Mutating a minibinder against a bacterial ferritin/DPS domain-containing protein

The target was a bacterial ferritin/DPS domain-containing protein.

Target sequence: MEKMITQLNEFLSDLEMFNIKLQNYHWNVVGKGFFTTHEKLEEYYNEIREQIDEIAEHILILGYQPVGTMKEFIENSSIQEAGNEKIKTLNIVEELIHDLQILKQKSIQIKQEAENKCNYETSALMDDYLMNYSKKIWMLNETLK

Starting binder sequence: SLTPAEQRRREGLRNLPGYMARFTDWFLRRERANGGASPRDLRRFEKMLRRSARALRKILSIQ

Computed backbone of the complex, before any changes:
Amino acid sequence: MEKMITQLNEFLSDLEMFNIKLQNYHWNVVGKGFFTTHEKLEEYYNEIREQIDEIAEHILILGYQPVGTMKEFIENSSIQEAGNEKIKTLNIVEELIHDLQILKQKSIQIKQEAENKCNYETSALMDDYLMNYSKKIWMLNETLK
Amino acid sequence: SLTPAEQRRREGLRNLPGYMARFTDWFLRRERANGGASPRDLRRFEKMLRRSARALRKILSIQ
């Protein structure tokens, strides 16, 4: 159980960092496909914000304390922050694919640990996230073609 | 004695009802505090129920 909660808190930190990164890109996107990419970035960070709340509440419902400070999010996360600069649409797409692969891999690891602990409620939560990230990665990859 | 699969099934059935009771209690406390359930809170509660049903099906299918 302790390992699974640590993984959930690292994942929560990844989601927080990714959410801020999506907002930064939403502000700084330039180039071809601007209108679509600008709108999708907002759609994405709203969805990630829902996942943040779900993970934090899930940790609480399991009887544990979620991490909740900027220091913890930065220290625990594998997601790299965006720079404070204009960035072209296709470079954003590449960064998002990379980060979504990190989130997907972390979701797989949490699912495996949850099932090892017979915590099928956590496994079911991870299944939903895996589907969400897989769909986003597919759509983003089609943009690069 | 129980097989490994029967042990996993038993433990899953021990975990899931407690989890469901806790998120139901969370929802009802919010409903009382806010003087009603928002459409967002209802959709969220329904989503948690659907996830729990999938978890239960998974547990019951353990062989």

All structures and effects on binding described here were computed, not measured.

1. The first step made the mutations L16M and R44N in the starting binder, which served as the reference until a variant outranked it. L16 had grazed target E121, and R44 had formed salt bridges with target D53 and E57. Predicted affinity was lower. M16 rested against E121, but N44 made no lasting contact, and binder Y19 lost its hydrogen bond to target H58. Removing a positive charge from an acidic patch was the likeliest cost.

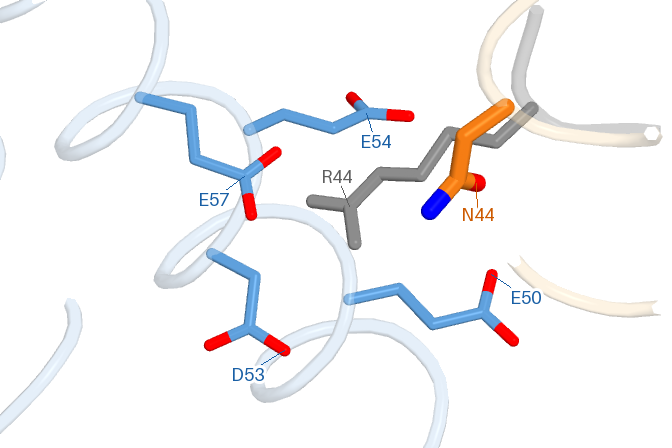
R44N near target D53 and E57, with the old side chain gray, the new one orange and target residues blue. The close-ups each come from a single predicted structure, whose polar contacts are dashed; some don't hold up in repeat predictions, and the text doesn't count them.

2. N15D and Y19F altered two hydrogen-bonding residues. N15 had bonded to the backbone of target C118, while Y19 had bonded to target H58 and lain against H58, I61 and E121. The calculation disfavored the pair. F19 kept the ring contacts and added target L62, but both hydrogen bonds disappeared. Their loss probably mattered, as may the placement of acidic D15 near target E121.

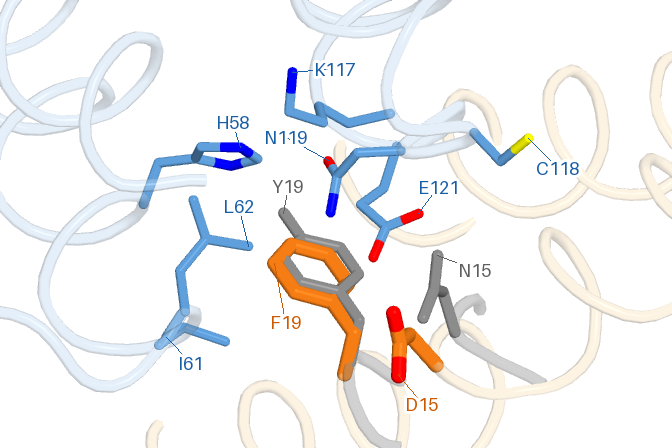
Y19F and N15D among target H58, I61, C118 and E121.

3. E11Y replaced a residue resting on target C118, and L16P one that skimmed target E121. The variant ranked far lower and could not be placed reliably on the target. Proline lacks the backbone hydrogen that a helix needs and may have disrupted the binder's first helix, although the tyrosine could also have contributed.

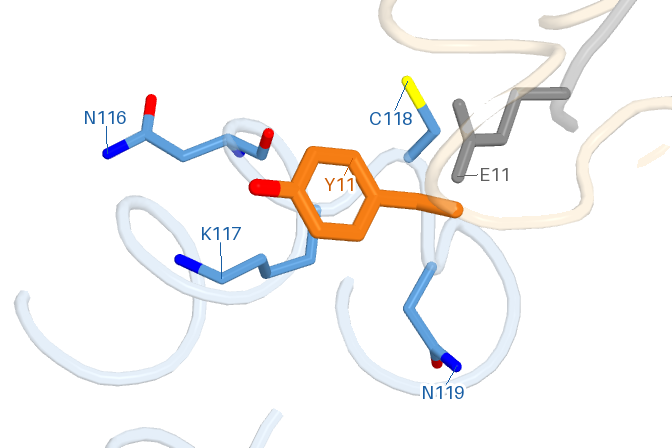
E11Y, overlaid on the reference pose, near target K117 and C118.

4. E11Y was next combined with R8L; both original side chains had leaned on target C118. Predicted affinity was much lower, and no dependable binding arrangement emerged. This second setback cast suspicion on the bulky tyrosine, but it was never tested alone.

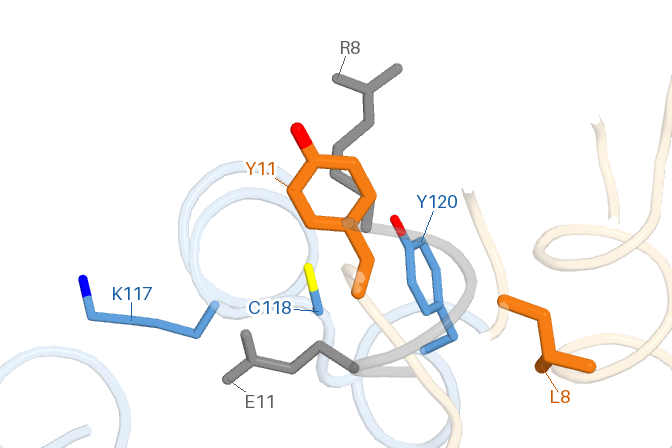
R8L and E11Y, overlaid on the reference pose, near target C118 and Y120.

5. R8K and F23W were conservative mutations at residues touching target C118 and I61, respectively. The variant was predicted to bind worse. Both replacements kept their partners, yet binder R51, on the second helix, lost its salt bridges to target E54 and D128. A small shift in how the binder sat may have been responsible.

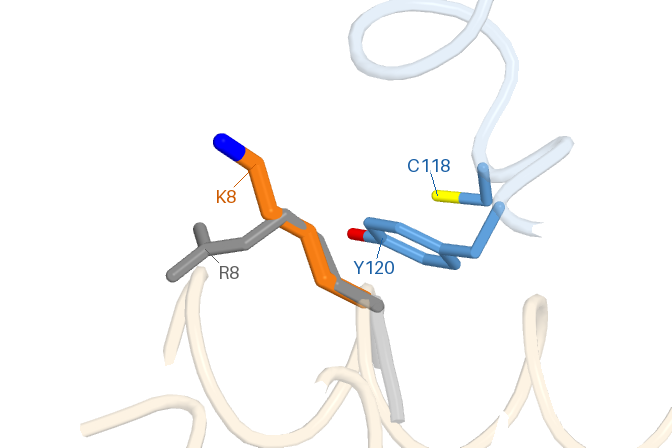
R8K beside target C118 and Y120.

6. W26R exchanged a ring lying against target E57 and L60 for a positive side chain, while R30A removed an arginine with no stable partner on the target. The calculation favored this design, and it became the reference. R26 lay against target I61, binder K58 gained a salt bridge to target D127, and binder R22 lost its packing against I61. Arginine plausibly suited the acidic surroundings and alanine the helix, though their effects were not separated.

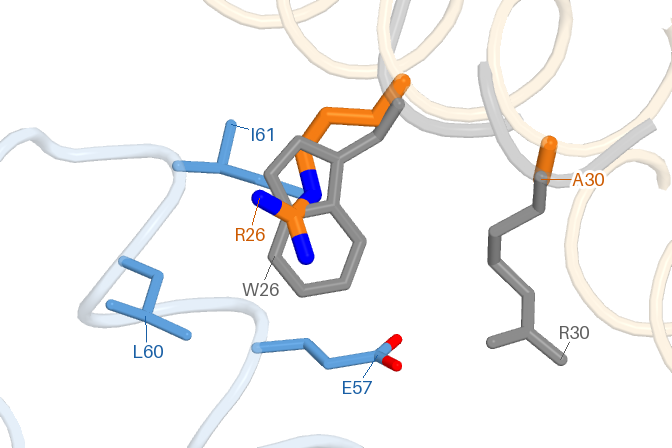
W26R and R30A with target E57, L60 and I61.

7. R44H and A55S followed. In the new reference, R44 formed salt bridges with target E50, D53 and E57, and A55 sat against target Y120. This variant ranked lower. H44 hydrogen-bonded to E57 and S55 to the backbone of Y120, but the salt bridges at position 44 vanished, as did those from binder R40 to E50 and D53. Histidine, shorter and mostly neutral, apparently could not sustain the charged network.

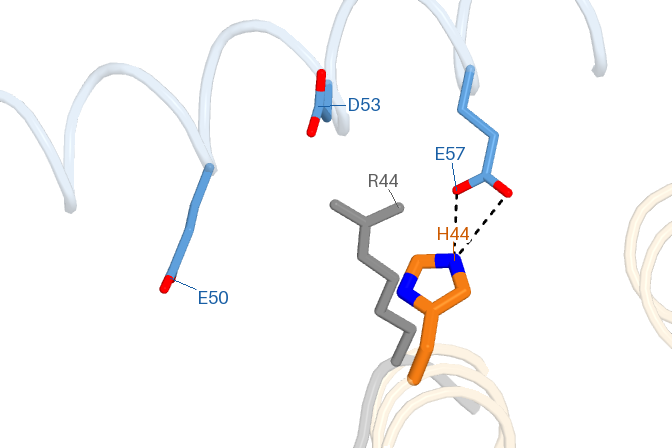
R44H facing target E50, D53 and E57.

8. G18R, R22I and D25A all fell in the first helix. Of the old residues, only R22 had consistently engaged the target, through a hydrogen bond to the backbone of I61. Predicted affinity was higher, and all three mutations were carried forward. I22 made nonpolar contact with target I61, while R18 and A25 found no regular partner. Pairing two hydrophobic side chains may have helped, as may replacing glycine and aspartate with better helix formers.

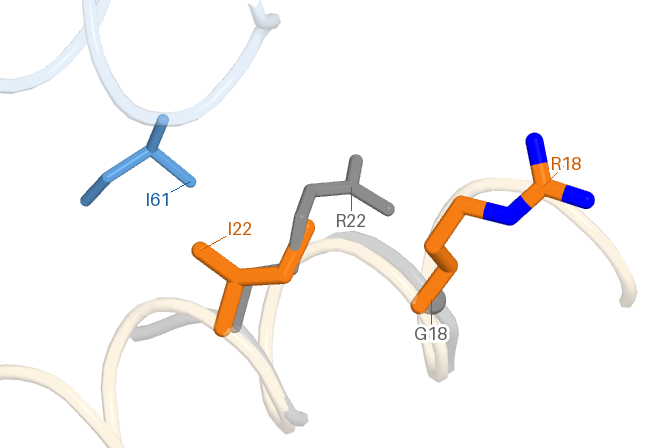
R22I and G18R shown with target I61.

9. F23H changed a ring that adjoined target I61, and E46R reversed a charge that had no lasting target contact. The result was disfavored by the calculation. H23 still met I61, but binder Y19 lost its hydrogen bond to target H58 and its contact with target L62. The more polar ring perhaps unsettled this hydrophobic cluster, though R46, still without a partner, could have acted indirectly.

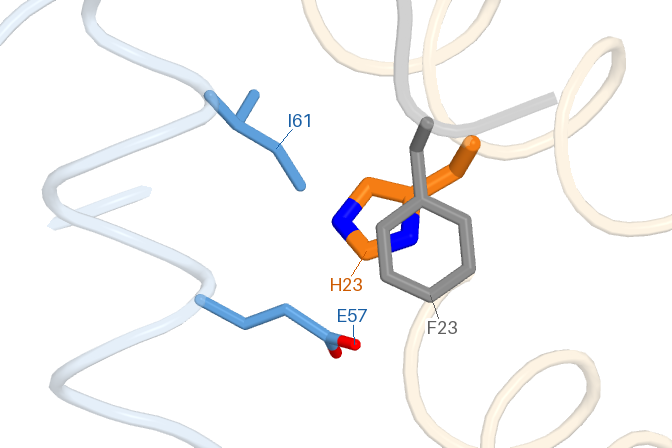
F23H beside target E57 and I61.

10. Y19I was paired with R50A. Y19 had nestled among target H58, I61, L62 and E121, hydrogen-bonding to H58, whereas R50 had no persistent contact. The design was predicted to bind far worse. I19 reached only L62 and E121, and contacts along the binder's second helix were rearranged. The short, branched side chain probably could not fill the space occupied by the tyrosine.

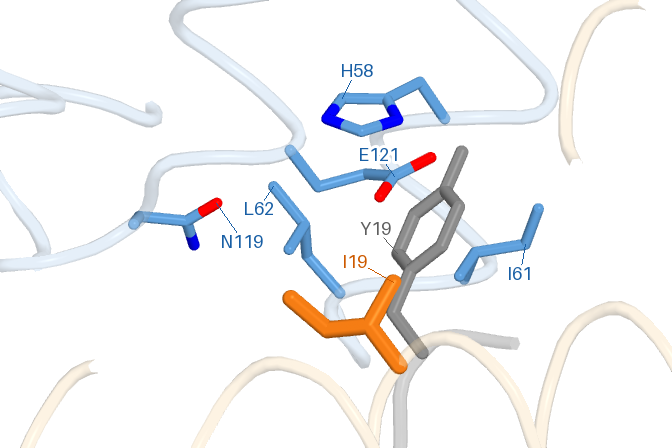
Y19I among target H58, I61, L62 and E121.

11. S1G, A21G and L42K affected residues with no regular hold on the target. The variant ranked below the reference. The new residues made no stable contacts either, but binder Y19 drew away from target L62, and binder R54 lost packing against target A124 and D127. The contacts offered no direct cause, although glycine at position 21 may have loosened the helix.

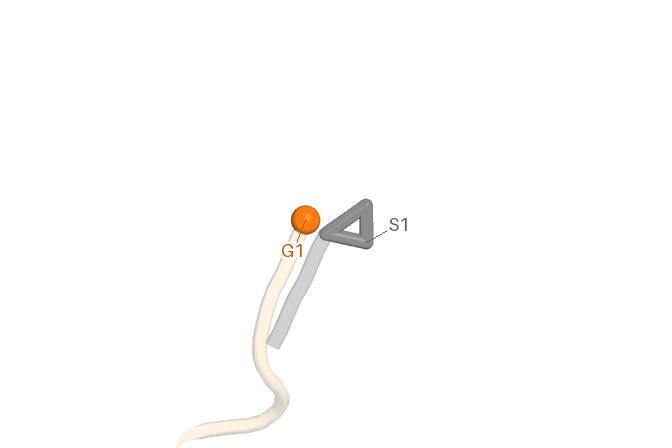
S1G, with no target residue near enough to be drawn.

12. G12W, L16N and A55I came together. G12 had lightly brushed target C118 and Y120, L16 had grazed target E121, and A55 had rested on Y120. Predicted affinity fell sharply, and the binder's position became uncertain. Larger side chains at positions 12 and 55 may have crowded the surface around Y120, and asparagine may have weakened the first helix.

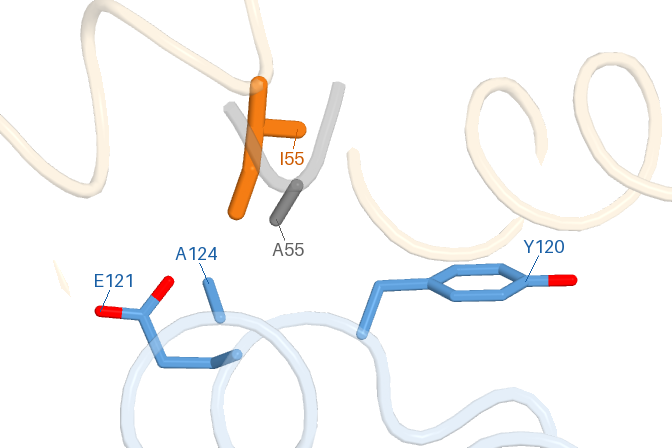
A55I, overlaid on the reference pose, near target Y120, E121 and A124.

13. R40L and R51K replaced two arginines of the second helix. R40 had formed salt bridges with target E50 and D53; R51 had bridged target E54 and D128 while lying against target L125. The calculation strongly disfavored the variant, which docked differently. L40 merely skimmed D128, and K51 paired with target E115 and D127, close to the like charge of target K111. The arginines had probably helped to align the helix along the acidic surface.

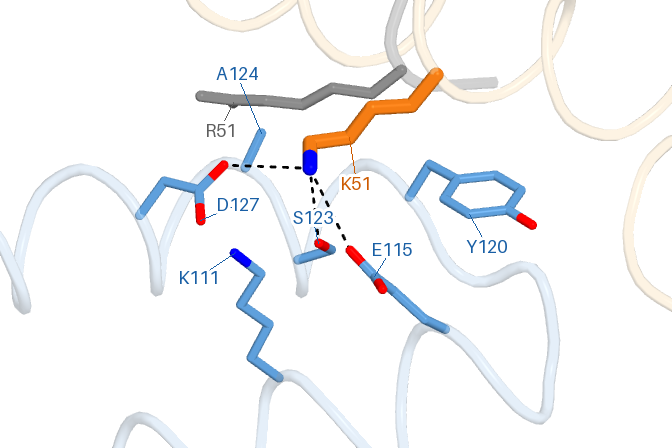
R51K near target K111, E115 and D127, with the old binder overlaid on the new pose.

14. L16P and K47P put a proline in each helix. L16 had made only glancing contact with target E121, while K47 had formed a salt bridge with target E54. This design ranked far lower, and its modelled complex was unreliable. Distorted helices were a likely cause, perhaps compounded by the loss of the lysine's charge.

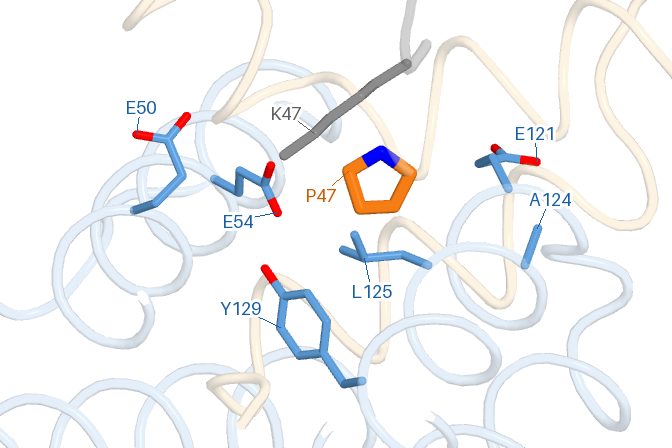
K47P, overlaid on the reference pose, near target E50 and E54.

15. N15Q, Y19K and R54N each changed an interface residue. N15 had hydrogen-bonded to the backbone of target C118, and Y19 had occupied the site around target H58. R54 had bonded to the backbone of target A124, touched target D127 and formed a salt bridge with target D128. Binding was predicted to be much worse, with no trustworthy placement of the binder. Losing the ring and altering the reach of both polar residues probably removed too much support at once.

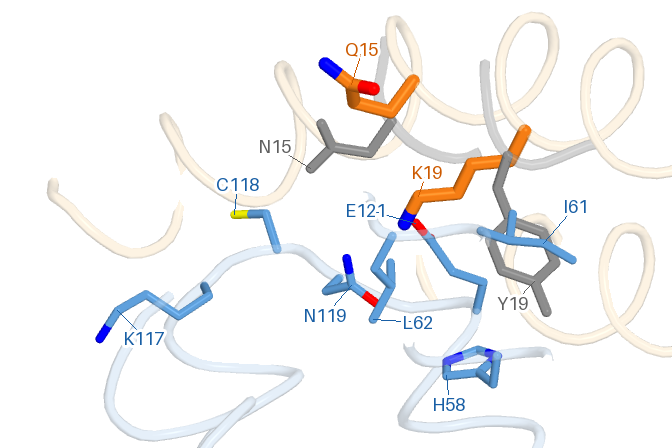
Y19K and N15Q, overlaid on the reference pose, near target H58, I61 and C118.

16. P17K and S61A changed one residue in each helix, neither in sustained contact with the target. The variant ranked higher and became the reference. K17 and A61 formed no lasting contacts, and binder Y19 lost touch with target L62, so the interface did not explain the gain. Lysine and alanine suit helices better than proline and serine, and may have steadied the fold.

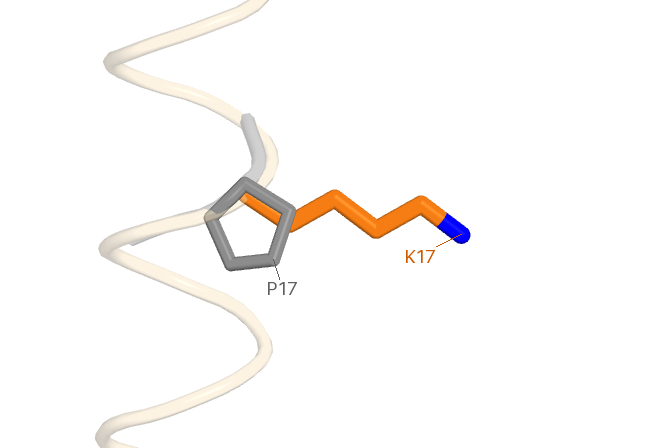
P17K, with no target residue close enough to show.

17. G12I, N15R and L16N clustered in the first helix. G12 had just reached target C118 and Y120, N15 had bonded to the C118 backbone, and L16 had brushed target E121. Predicted affinity was far lower, and the calculation found no convincing way to seat the binder. Added bulk at positions 12 and 15 may have blocked the approach to the target's C118 loop, although L16N could have shared the blame.

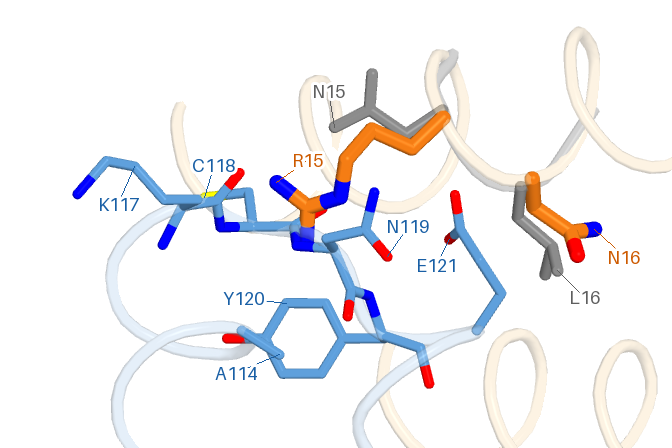
N15R and L16N, overlaid on the reference pose, near target C118, N119 and E121.

The best design was that of step 16, which carried P17K, G18R, R22I, D25A, W26R, R30A and S61A. It was predicted to bind far better than the starting binder, and its interface was modelled with confidence.

Final binder sequence: SLTPAEQRRREGLRNLKRYMAIFTARFLRAERANGGASPRDLRRFEKMLRRSARALRKILAIQ

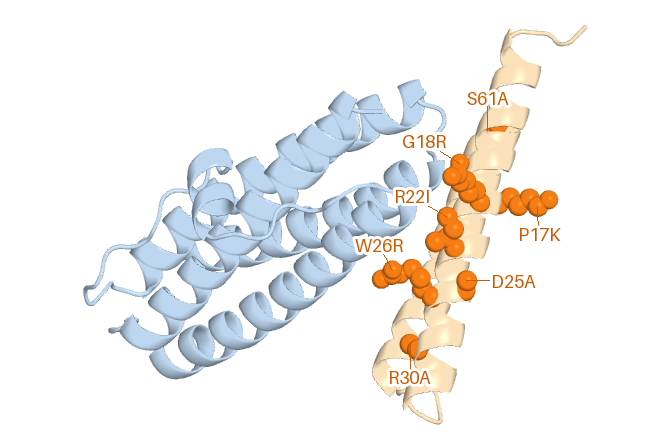
The final complex, with the target pale blue, the binder pale orange and side chains that differ from the start as orange spheres.

The predictions favored a binder with long, positive side chains along its second helix. Binder R40, R44, K47, R51 and R54 together engaged target E50, D53, E54, E57 and D128, while binder K58 paired with target E115 and D127. Binder R26, from the first helix, also reached E57 in the final model. Target Y120 was covered by the binder's small A55, along with K58 and the hydrophobic I59 and I62.

On the first helix, the calculation preferred tyrosine at position 19, where it supplied both a ring and a hydrogen bond to target H58. Hydrophobic I22 and F23 of the binder joined it around target I61. Binder R8, E11 and N15 met target C118, the asparagine bonding to its backbone. Away from the interface, favored designs gained good helix formers such as alanine, lysine and arginine.

Because mutations always came in groups, these preferences remained inferences. Within that limit, the predictions argued against replacing the salt-bridging arginines, substituting N15 or Y19, adding bulk at binder positions 11, 12 or 55, and introducing proline or glycine into the helices. Every variant that replaced binder L16 also ranked lower, despite that residue's faint contact with the target.